Designing a minibinder against a DUF427 domain-containing protein

A leucine on a loop of the target, flanked by a lysine and an aspartate a short way along the chain, is the landmark of this site. The target is a DUF427 domain-containing protein from Alphaproteobacteria, and beside that loop its strands present methionine, leucine and valine side chains, with arginines nearby. The binder is a 68-residue miniprotein.

Target sequence: MPTSDADDSGFPKLEGALRSPSNPNHLMVVRPVKRTIRVHVGGILIAQTQKALRVMEMGKSLYDPAIYVPATDVLATLDPVDKSTHCPLKGDASYVTFNGEEIGWTYDRPLEVSSQLAGHFAFWPDKIRITEGD

Starting binder: EIIKFEEYKGEEFEEDEDGYVESAREVEREDGTEYLEITFAYKDEDGEYINVDVNFDLDSNDVEVEIN

Predicted starting complex, target first:
Amino acid sequence: MPTSDADDSGFPKLEGALRSPSNPNHLMVVRPVKRTIRVHVGGILIAQTQKALRVMEMGKSLYDPAIYVPATDVLATLDPVDKSTHCPLKGDASYVTFNGEEIGWTYDRPLEVSSQLAGHFAFWPDKIRITEGD
Amino acid sequence: EIIKFEEYKGEEFEEDEDGYVESAREVEREDGTEYLEITFAYKDEDGEYINVDVNFDLDSNDVEVEIN
């Protein structure tokens, strides 16, 4: 059913999936989250957005879906740490703390295929609470 | 067979195992919610392919895994 140019088809094309240049079986699909996303650490609201992205990623194993929040919708001050990692699909990530605890990351240098993740934060699911919708 | 994502997530390919995405499609349920079905084919220890359907809900962070 899906075609390469169809935007209302039931499927984003396999060629349209965002694949790692070094391993085409390492891929992600990125979708806007339709509902409001709120992120709390403990009882503290640290982000709220209607423009979150959901990243559904697979590689050698299955990854948890991740919610990416625009940096402009982060309400708390997040402090950088001196830590960087590399993802062969998404690029170079740096990490951030809230109240001294590492809670998330951002791709400072996303790969071109992953450029839509620029300017977004994602969070460790065991460090925060995310709610979708009201 | 449908299993919870957490039960599948710990599975690893063997070092010599090949896997590939066989198909992917978006599916709309009767209630209007949607999911993304991605089917992987992985080669098992005996050289036979196992199909795994991973259903990413598009209205939540839920994931279902079905092994065939």

All structures and binding effects here are computed predictions, not experimental findings. Each round mutates the reference, meaning the best design so far, and is compared with it; mutations are always in the binder. At the start, binder Phe5, Tyr8, Val54 and Phe56 gather around the landmark, target Leu62.

Round 1. With p.Phe5Tyr and p.Thr33Ser, predicted affinity is about the same. Binder Tyr5 stays against target Leu62 and Asp64, trades Tyr63 for Pro65 and adds hydrogen bonds to Asp64, while position 33 makes no lasting contact. Binder Asp59 loses its salt bridge to target Lys34, which may offset the gains. The starting design remains the reference.

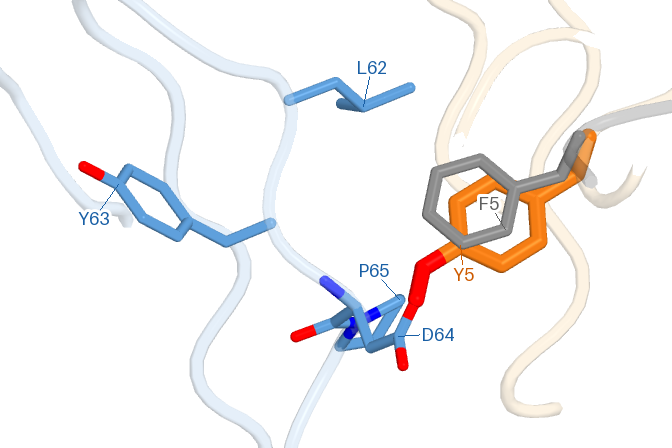
Position 5 in p.Phe5Tyr with target Leu62, Tyr63, Asp64 and Pro65; in the close-ups, old side chains are gray, new ones orange and target residues blue. These views use one predicted model apiece and draw its polar contacts as dashes; a bond that most other predictions lack is treated as absent in the text.

Round 2. Together, p.Arg25Leu and p.Leu36Asp are predicted to weaken binding greatly. The variant cannot be placed reliably, so only its former contacts offer clues. Binder Arg25 has no stable partner on the target, but Leu36 rests on target Val29, and a carboxylate is probably costly against that nonpolar surface.

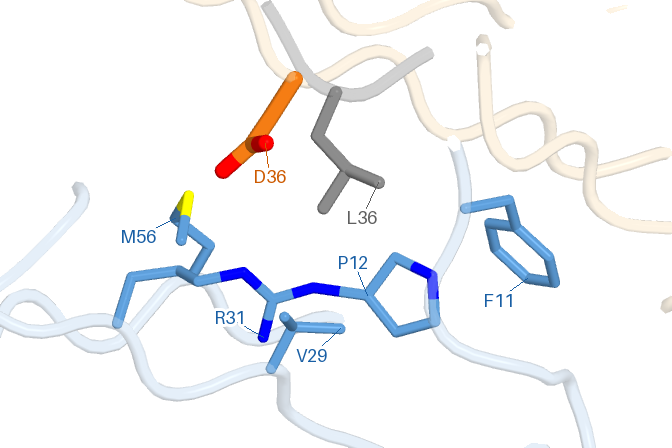
The mutation p.Leu36Asp, overlaid on the reference pose, with target Val29, Arg31 and Met56.

Round 3. The variant with p.Tyr20Val and p.Asp59Glu is predicted to bind worse, and its placement is uncertain. In the reference, binder Tyr20 only grazes target Asn25, and Asp59 pairs with target Lys34. Glutamate keeps the charge with a longer reach, so the contacts do not readily explain the loss.

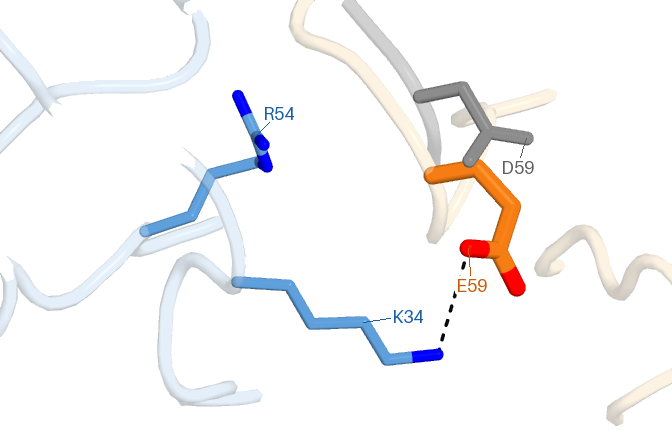
The mutation p.Asp59Glu with target Lys34 and Arg54.

Round 4. After p.Ile3Val and p.Ser60Gly, predicted affinity falls, with no dependable pose. Binder Ile3 has no regular target contact, and Ser60 bonds to target Arg54 through its backbone, which glycine retains. The cause is unclear from these contacts.

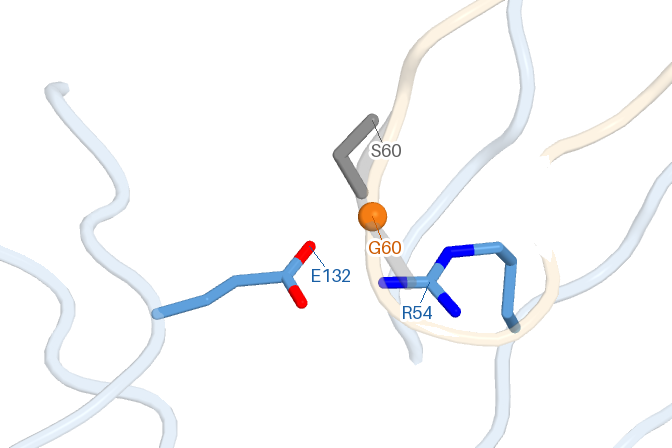
The mutation p.Ser60Gly with target Arg54 and Glu132.

Round 5. Combining p.Tyr8Phe, p.Asp53Thr and p.Ser60Gly gives much lower predicted affinity. Binder Tyr8 lies against target Leu62, and phenylalanine preserves its ring; Asp53 is off the interface, and Gly60 can still offer a backbone to target Arg54. With no trustworthy pose, the drop goes unexplained.

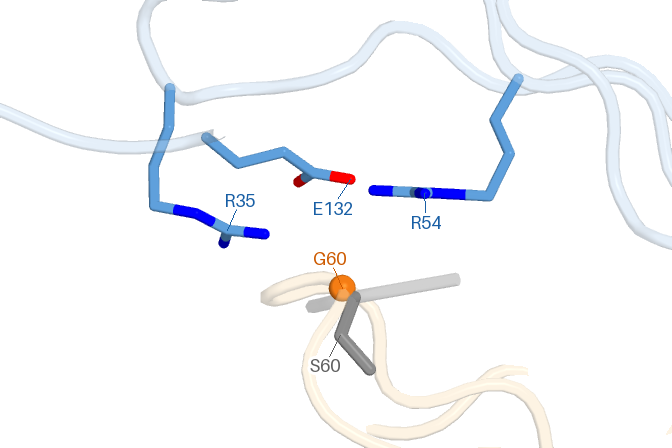
The mutation p.Ser60Gly with target Arg35, Arg54 and Glu132.

Round 6. With p.Tyr8Met, p.Ser23Leu and p.Arg25Trp, the binder is predicted to bind far worse, and its position is unresolved. Binder Tyr8 gives up the ring that meets target Leu62. Ser23, which brushes target Leu14, and Arg25 both become bulky and hydrophobic, which might disturb how their strand sits.

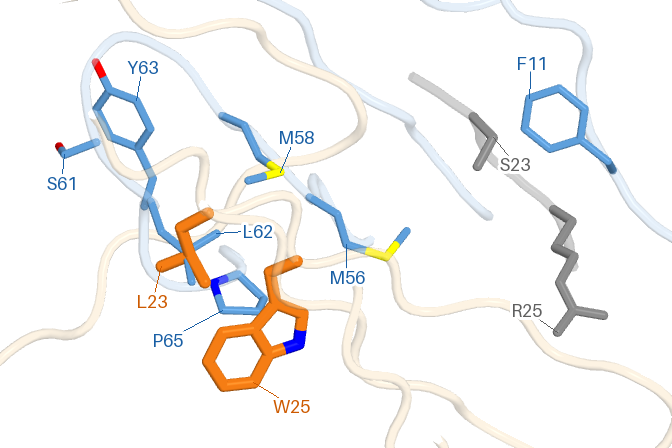
The mutations p.Arg25Trp and p.Ser23Leu, overlaid on the reference pose, with target Met56, Met58 and Leu62.

Round 7. Predicted affinity falls sharply with p.Lys9Arg and p.Val21Lys, and no convincing pose emerges. Arginine could in principle keep the salt bridge from binder Lys9 to target Asp64. The likelier problem is at binder Val21, where a long, charged side chain replaces a compact hydrophobic partner for target Leu27.

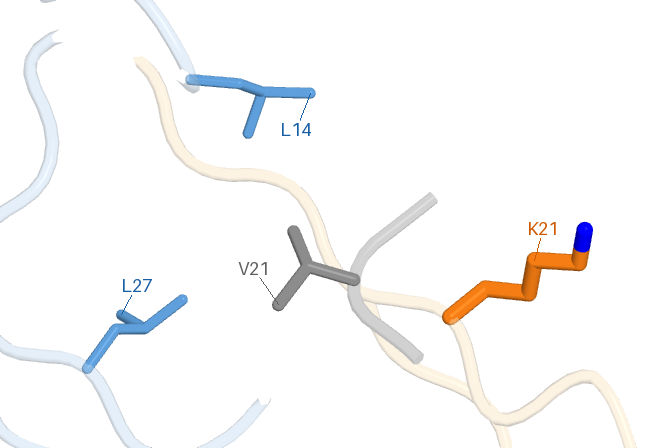
The mutation p.Val21Lys, overlaid on the reference pose, with target Leu14 and Leu27.

Round 8. The set p.Ile38Trp, p.Phe56Ile and p.Leu58Glu is predicted to weaken binding severely. In the reference, binder Ile38 meets target Met58, binder Leu58 meets target Met56, and binder Phe56 spans both methionines, Leu62 and Pro65. Adding bulk, removing a ring and introducing charge could each spoil this hydrophobic patch; the variant has no reliable pose to distinguish them.

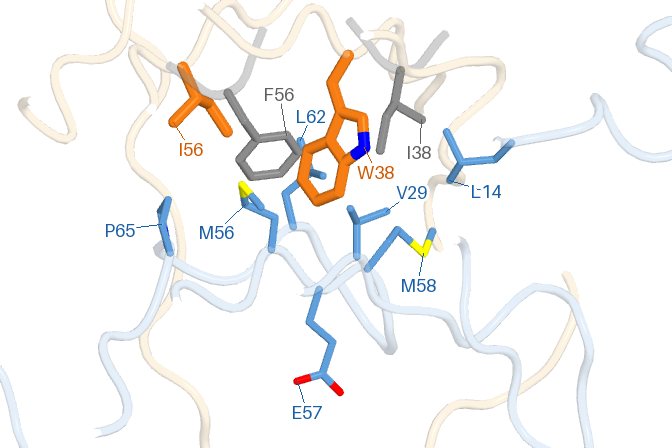
The mutations p.Ile38Trp and p.Phe56Ile with target Met56, Met58, Leu62 and Pro65.

Round 9. With p.Ala24Val and p.Ser60Gly, predicted affinity is essentially unchanged, and the reference stands. Binder Val24 still contacts target Leu14, and Gly60 keeps the backbone bond to target Arg54. The pose shifts: binder Val21 reaches target Leu14 and Leu36 reaches target Met56, but binder Asn61 loses target Ile67 and its hydrogen bond to Pro65. Glycine at 60 thus seems tolerable, at least in this pairing.

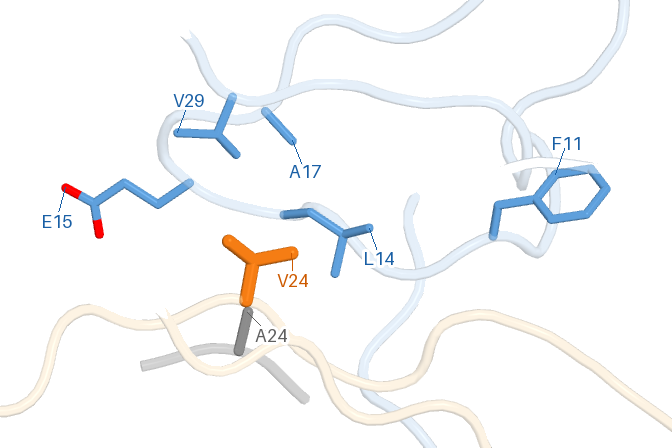
The mutation p.Ala24Val with target Leu14, Glu15, Ala17 and Val29.

Round 10. For p.Ala24Gly, p.Arg25Tyr and p.Leu36His, predicted affinity is far lower and the pose is in doubt. Glycine removes binder Ala24's methyl group from target Leu14 and may loosen the strand. Histidine puts a polar ring where binder Leu36 meets target Val29. As in round 2, positions 25 and 36 change together, so their effects cannot be separated.

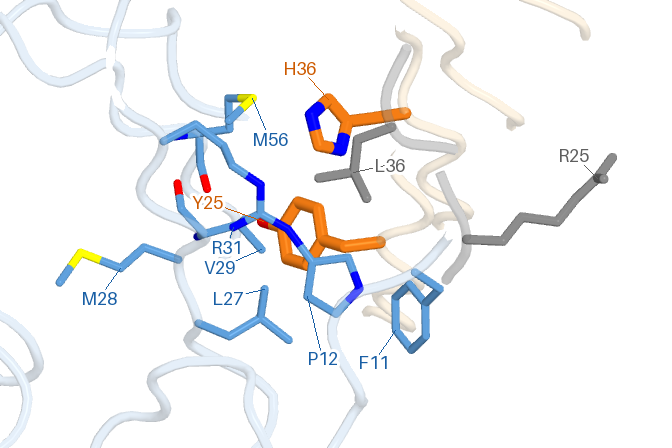
The mutations p.Arg25Tyr and p.Leu36His, overlaid on the reference pose, with target Leu27, Val29, Arg31 and Met56.

Round 11. A variant carrying p.Glu26Asp, p.Ser60Gly and p.Val65Ile is predicted to bind much worse, without a credible placement. The acid at binder position 26, partner to target Arg31, becomes shorter, and binder Val65, at the fringe of target Leu62, grows. Gly60 is compatible with the target Arg54 bond in round 9, and the contacts single out no culprit.

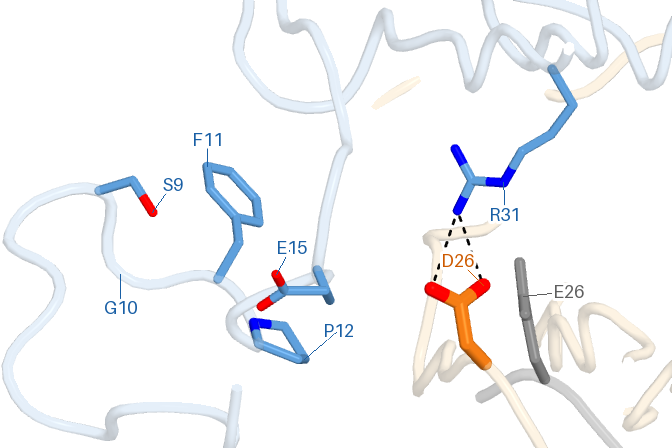
The mutation p.Glu26Asp with target Pro12, Glu15 and Arg31.

Round 12. Introducing p.Glu26Gln, p.Ile38Trp and p.Phe56Ile makes predicted affinity fall steeply, again leaving the pose undetermined. Neutral glutamine cannot form binder Glu26's salt bridge with target Arg31. The other mutations recur from round 8, suggesting that together they fit poorly over target Met56 and Met58.

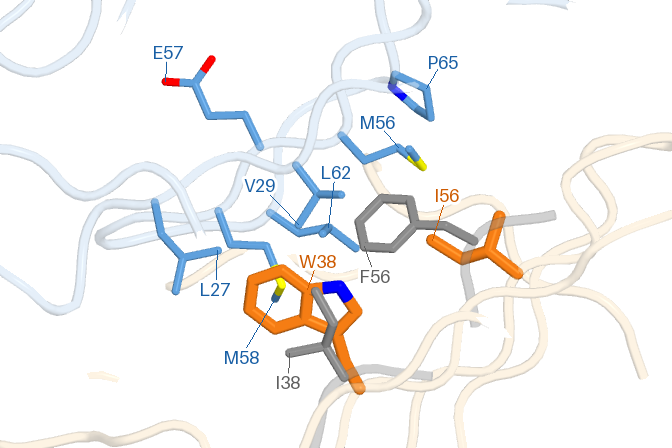
The mutations p.Ile38Trp and p.Phe56Ile, overlaid on the reference pose, with target Met56, Met58, Leu62 and Pro65.

Round 13. With p.Glu1Arg and p.Gly19Tyr, predicted affinity rises. Binder Tyr19 keeps glycine's backbone bond to target Asn25, and adds a hydrogen bond to Asn23 and a ring against Asn25, Gly59 and Lys60. Binder Arg1, replacing an uninvolved glutamate, forms a salt bridge and backbone bonds with target Asp64. In the shifted pose, binder Ile3 also pairs its backbone with target Leu62. Either mutation could supply the gain, and this variant becomes the reference.

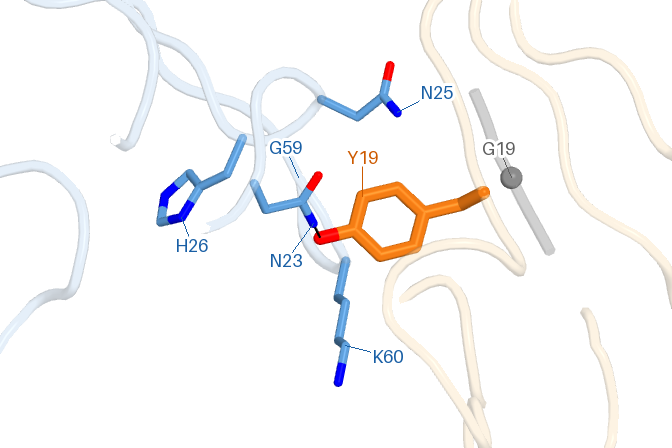
The mutation p.Gly19Tyr with target Asn23, Asn25, Gly59 and Lys60.

Round 14. The combination p.Ala24Val, p.Glu26Asp and p.Thr39Ser is predicted to strengthen binding. The pose shifts again, and binder position 24 moves from target Leu14 to Leu27. Binder Asp26 holds the salt bridge to target Arg31, so the shorter acid can work, and position 39 stays off the interface. Binder Arg1 releases target Asp64, while binder Phe5, Tyr8 and Phe13 gain target Asp64, Leu62 and Met58, respectively. The benefit may come from this overall reseating, and all three mutations carry forward.

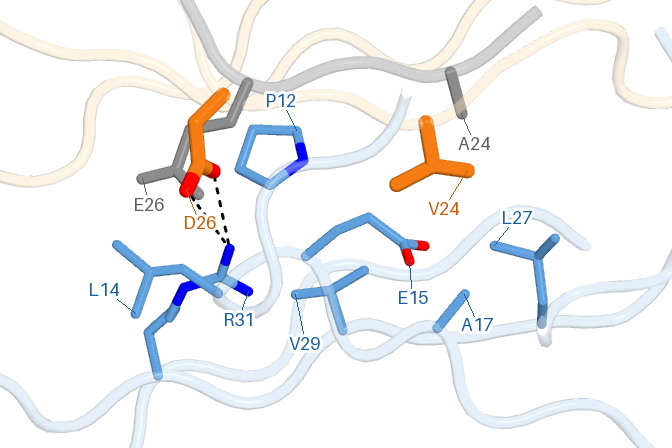
The mutations p.Ala24Val and p.Glu26Asp with target Leu14, Leu27, Val29 and Arg31.

Round 15. With p.Val24Leu, p.Glu34Lys and p.Phe56Leu, predicted affinity is much lower, and the variant lacks a reliable pose. Leucine may crowd binder Val24's place beside target Leu27, and binder Phe56 loses the ring that covers target Met56 and Pro65. Binder Glu34 has no lasting contact here, though reversing its charge could repel target Lys34, its partner in the starting design.

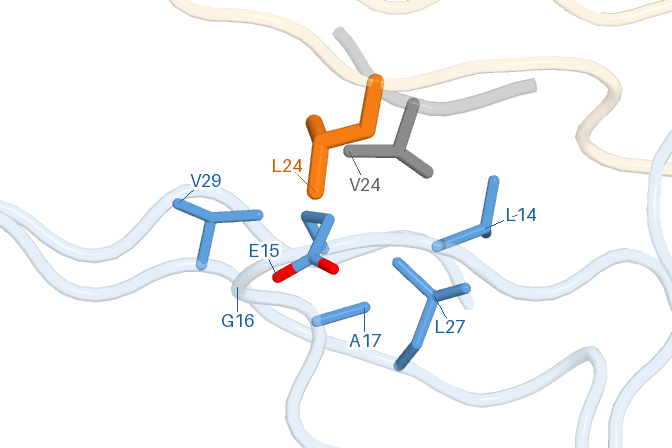
The mutation p.Val24Leu with target Leu14, Ala17, Leu27 and Val29.

Round 16. The variant with p.Glu11Arg, p.Tyr19Met and p.Val24Tyr is predicted to bind worse. Binder Tyr24 leaves target Leu27 to spread over Leu14 through Ala17 and Val29, with hydrogen bonds to the backbone, and binder Arg11 gains a backbone bond to target Ser61. However, binder Met19 only skims target Asn25 and Gly59, where tyrosine packs and hydrogen-bonds, and binder Phe13 loses target Met58 and Lys60. These losses plausibly outweigh the new contacts.

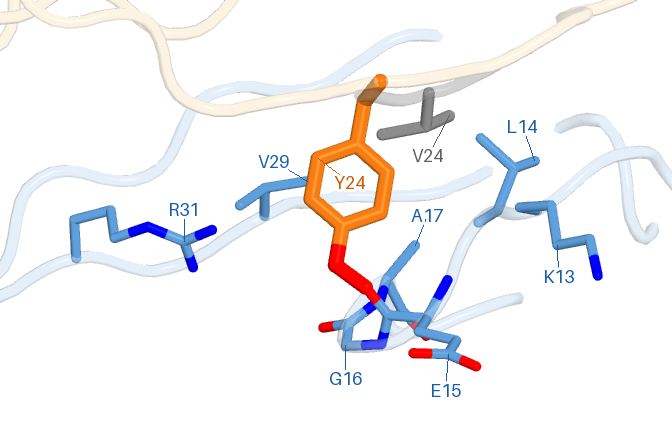
The mutation p.Val24Tyr with target Leu14, Glu15, Gly16, Ala17 and Val29.

Round 17. Under p.Val21Pro, p.Val24Leu and p.Asp26Gly, predicted affinity falls a long way, and placement is uncertain. Binder Val21 lies against target Asn25 and Leu27 and bonds to Asn25 through its backbone; proline has no amide hydrogen and tends to disrupt strands. Binder Leu24 may crowd target Leu27, and Gly26 cannot form the salt bridge with target Arg31.

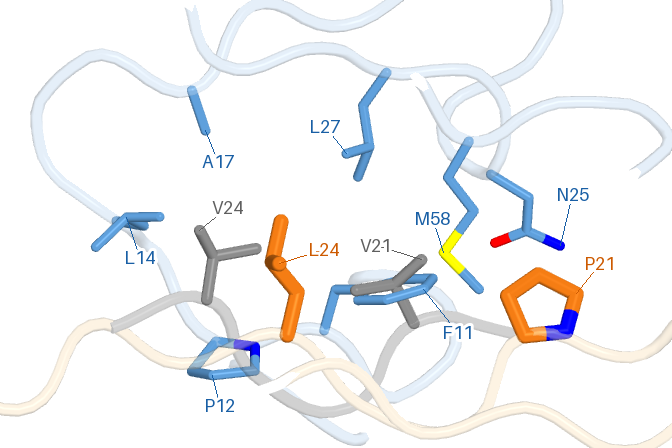
The mutations p.Val24Leu and p.Val21Pro, overlaid on the reference pose, with target Leu14, Asn25 and Leu27.

Round 18. With p.Glu14Lys and p.Glu22Lys, the binder is predicted to bind better. Neither glutamate has a lasting target contact. Binder Lys14 now bonds through its backbone to target Lys60, while Lys22 just brushes target Leu14. Binder Asp16 and Tyr19 also engage target Lys60, by a salt bridge and packing respectively, though binder Phe13 loses target Met58. The gain may reflect a better-seated loop, or less repulsion within this very acidic binder. Both lysines enter the reference.

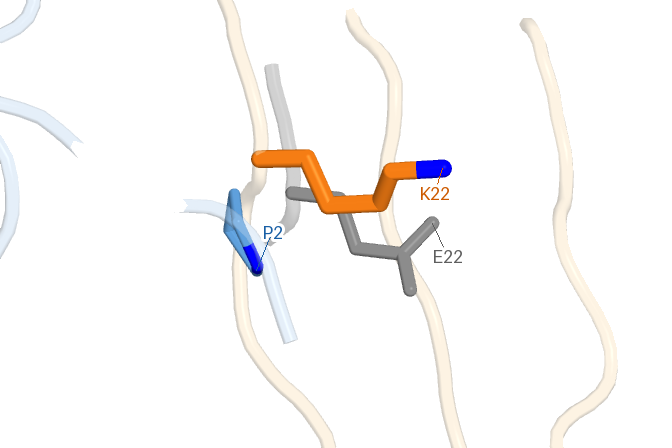
The mutation p.Glu22Lys with target Pro2.

Round 19. For p.Glu15Asp, p.Glu37Arg and p.Val54Ala, predicted affinity is higher. Binder position 15 remains marginal to target Lys60, and position 37 remains off the interface. Binder Ala54 keeps contact with target Leu62, which binder Phe56 now regains, perhaps because alanine leaves more room. Binder Val24 adds target Ala17, while Tyr19 slips off target Lys60 and Asn61 loses its hydrogen bond to target Pro65. No mutation can be credited alone, and the variant becomes the reference.

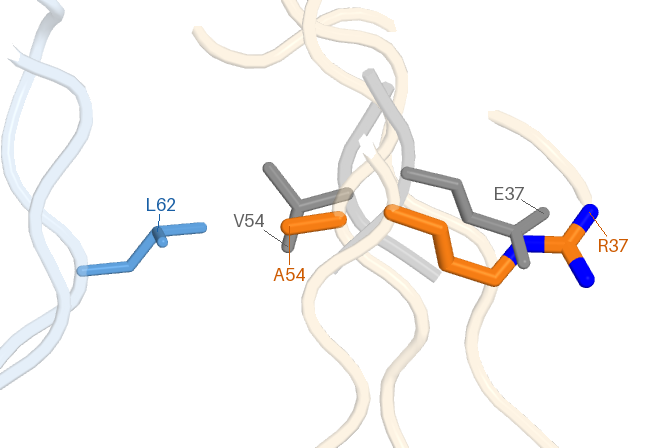
The mutations p.Val54Ala and p.Glu37Arg with target Leu62.

The best design is that of round 19, which accumulates the mutations of rounds 13, 14, 18 and 19. Its interface is modelled with confidence, and it is predicted to bind far better than the starting design.

Final binder: RIIKFEEYKGEEFKDDEDYYVKSVRDVEREDGTEYLRISFAYKDEDGEYINVDANFDLDSNDVEVEIN

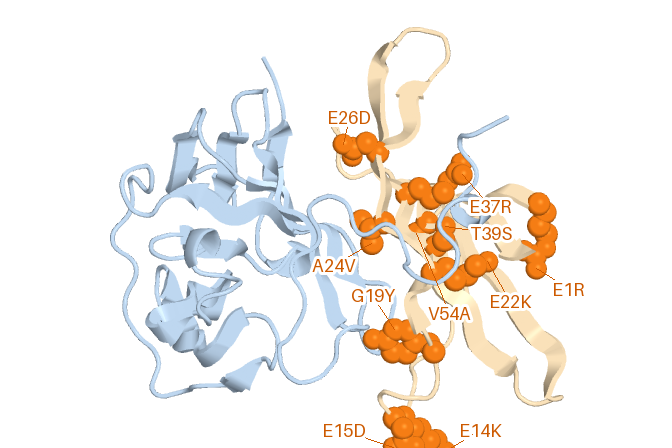
The final complex, with the target pale blue, the binder pale orange and side chains that differ from the start as orange spheres.

The predictions favor a hydrophobic center, although no round tests a mutation alone. Target Leu62 is met by aromatic rings at binder positions 5, 8 and 56 and a small residue at 54. Binder Leu36, Phe40, Phe56 and Leu58 cover target Val29, Met56 and Met58, while valines at binder positions 21 and 24 suit target Leu27 and its neighbors.

Around that center, they favor a tyrosine at binder position 19, packing and hydrogen-bonding at target Asn25 and Gly59. Acids at binder positions 16 and 26 pair with target Lys60 and Arg31, though Asp26 also sits near the like charge of target Glu15. Binder Phe13 and Lys14 hold target Lys60 through backbone bonds, and binder Ser60 and Asn61 hydrogen-bond to target Arg54.

The changes to avoid, judging from the combinations with lower predicted affinity, are charged or polar residues at binder positions 21, 36 and 58, proline at 21, and glycine or anything larger than valine at 24. The predictions likewise disfavor tryptophan at 38, removing the acid at 26, and giving up the rings at 19 and 56.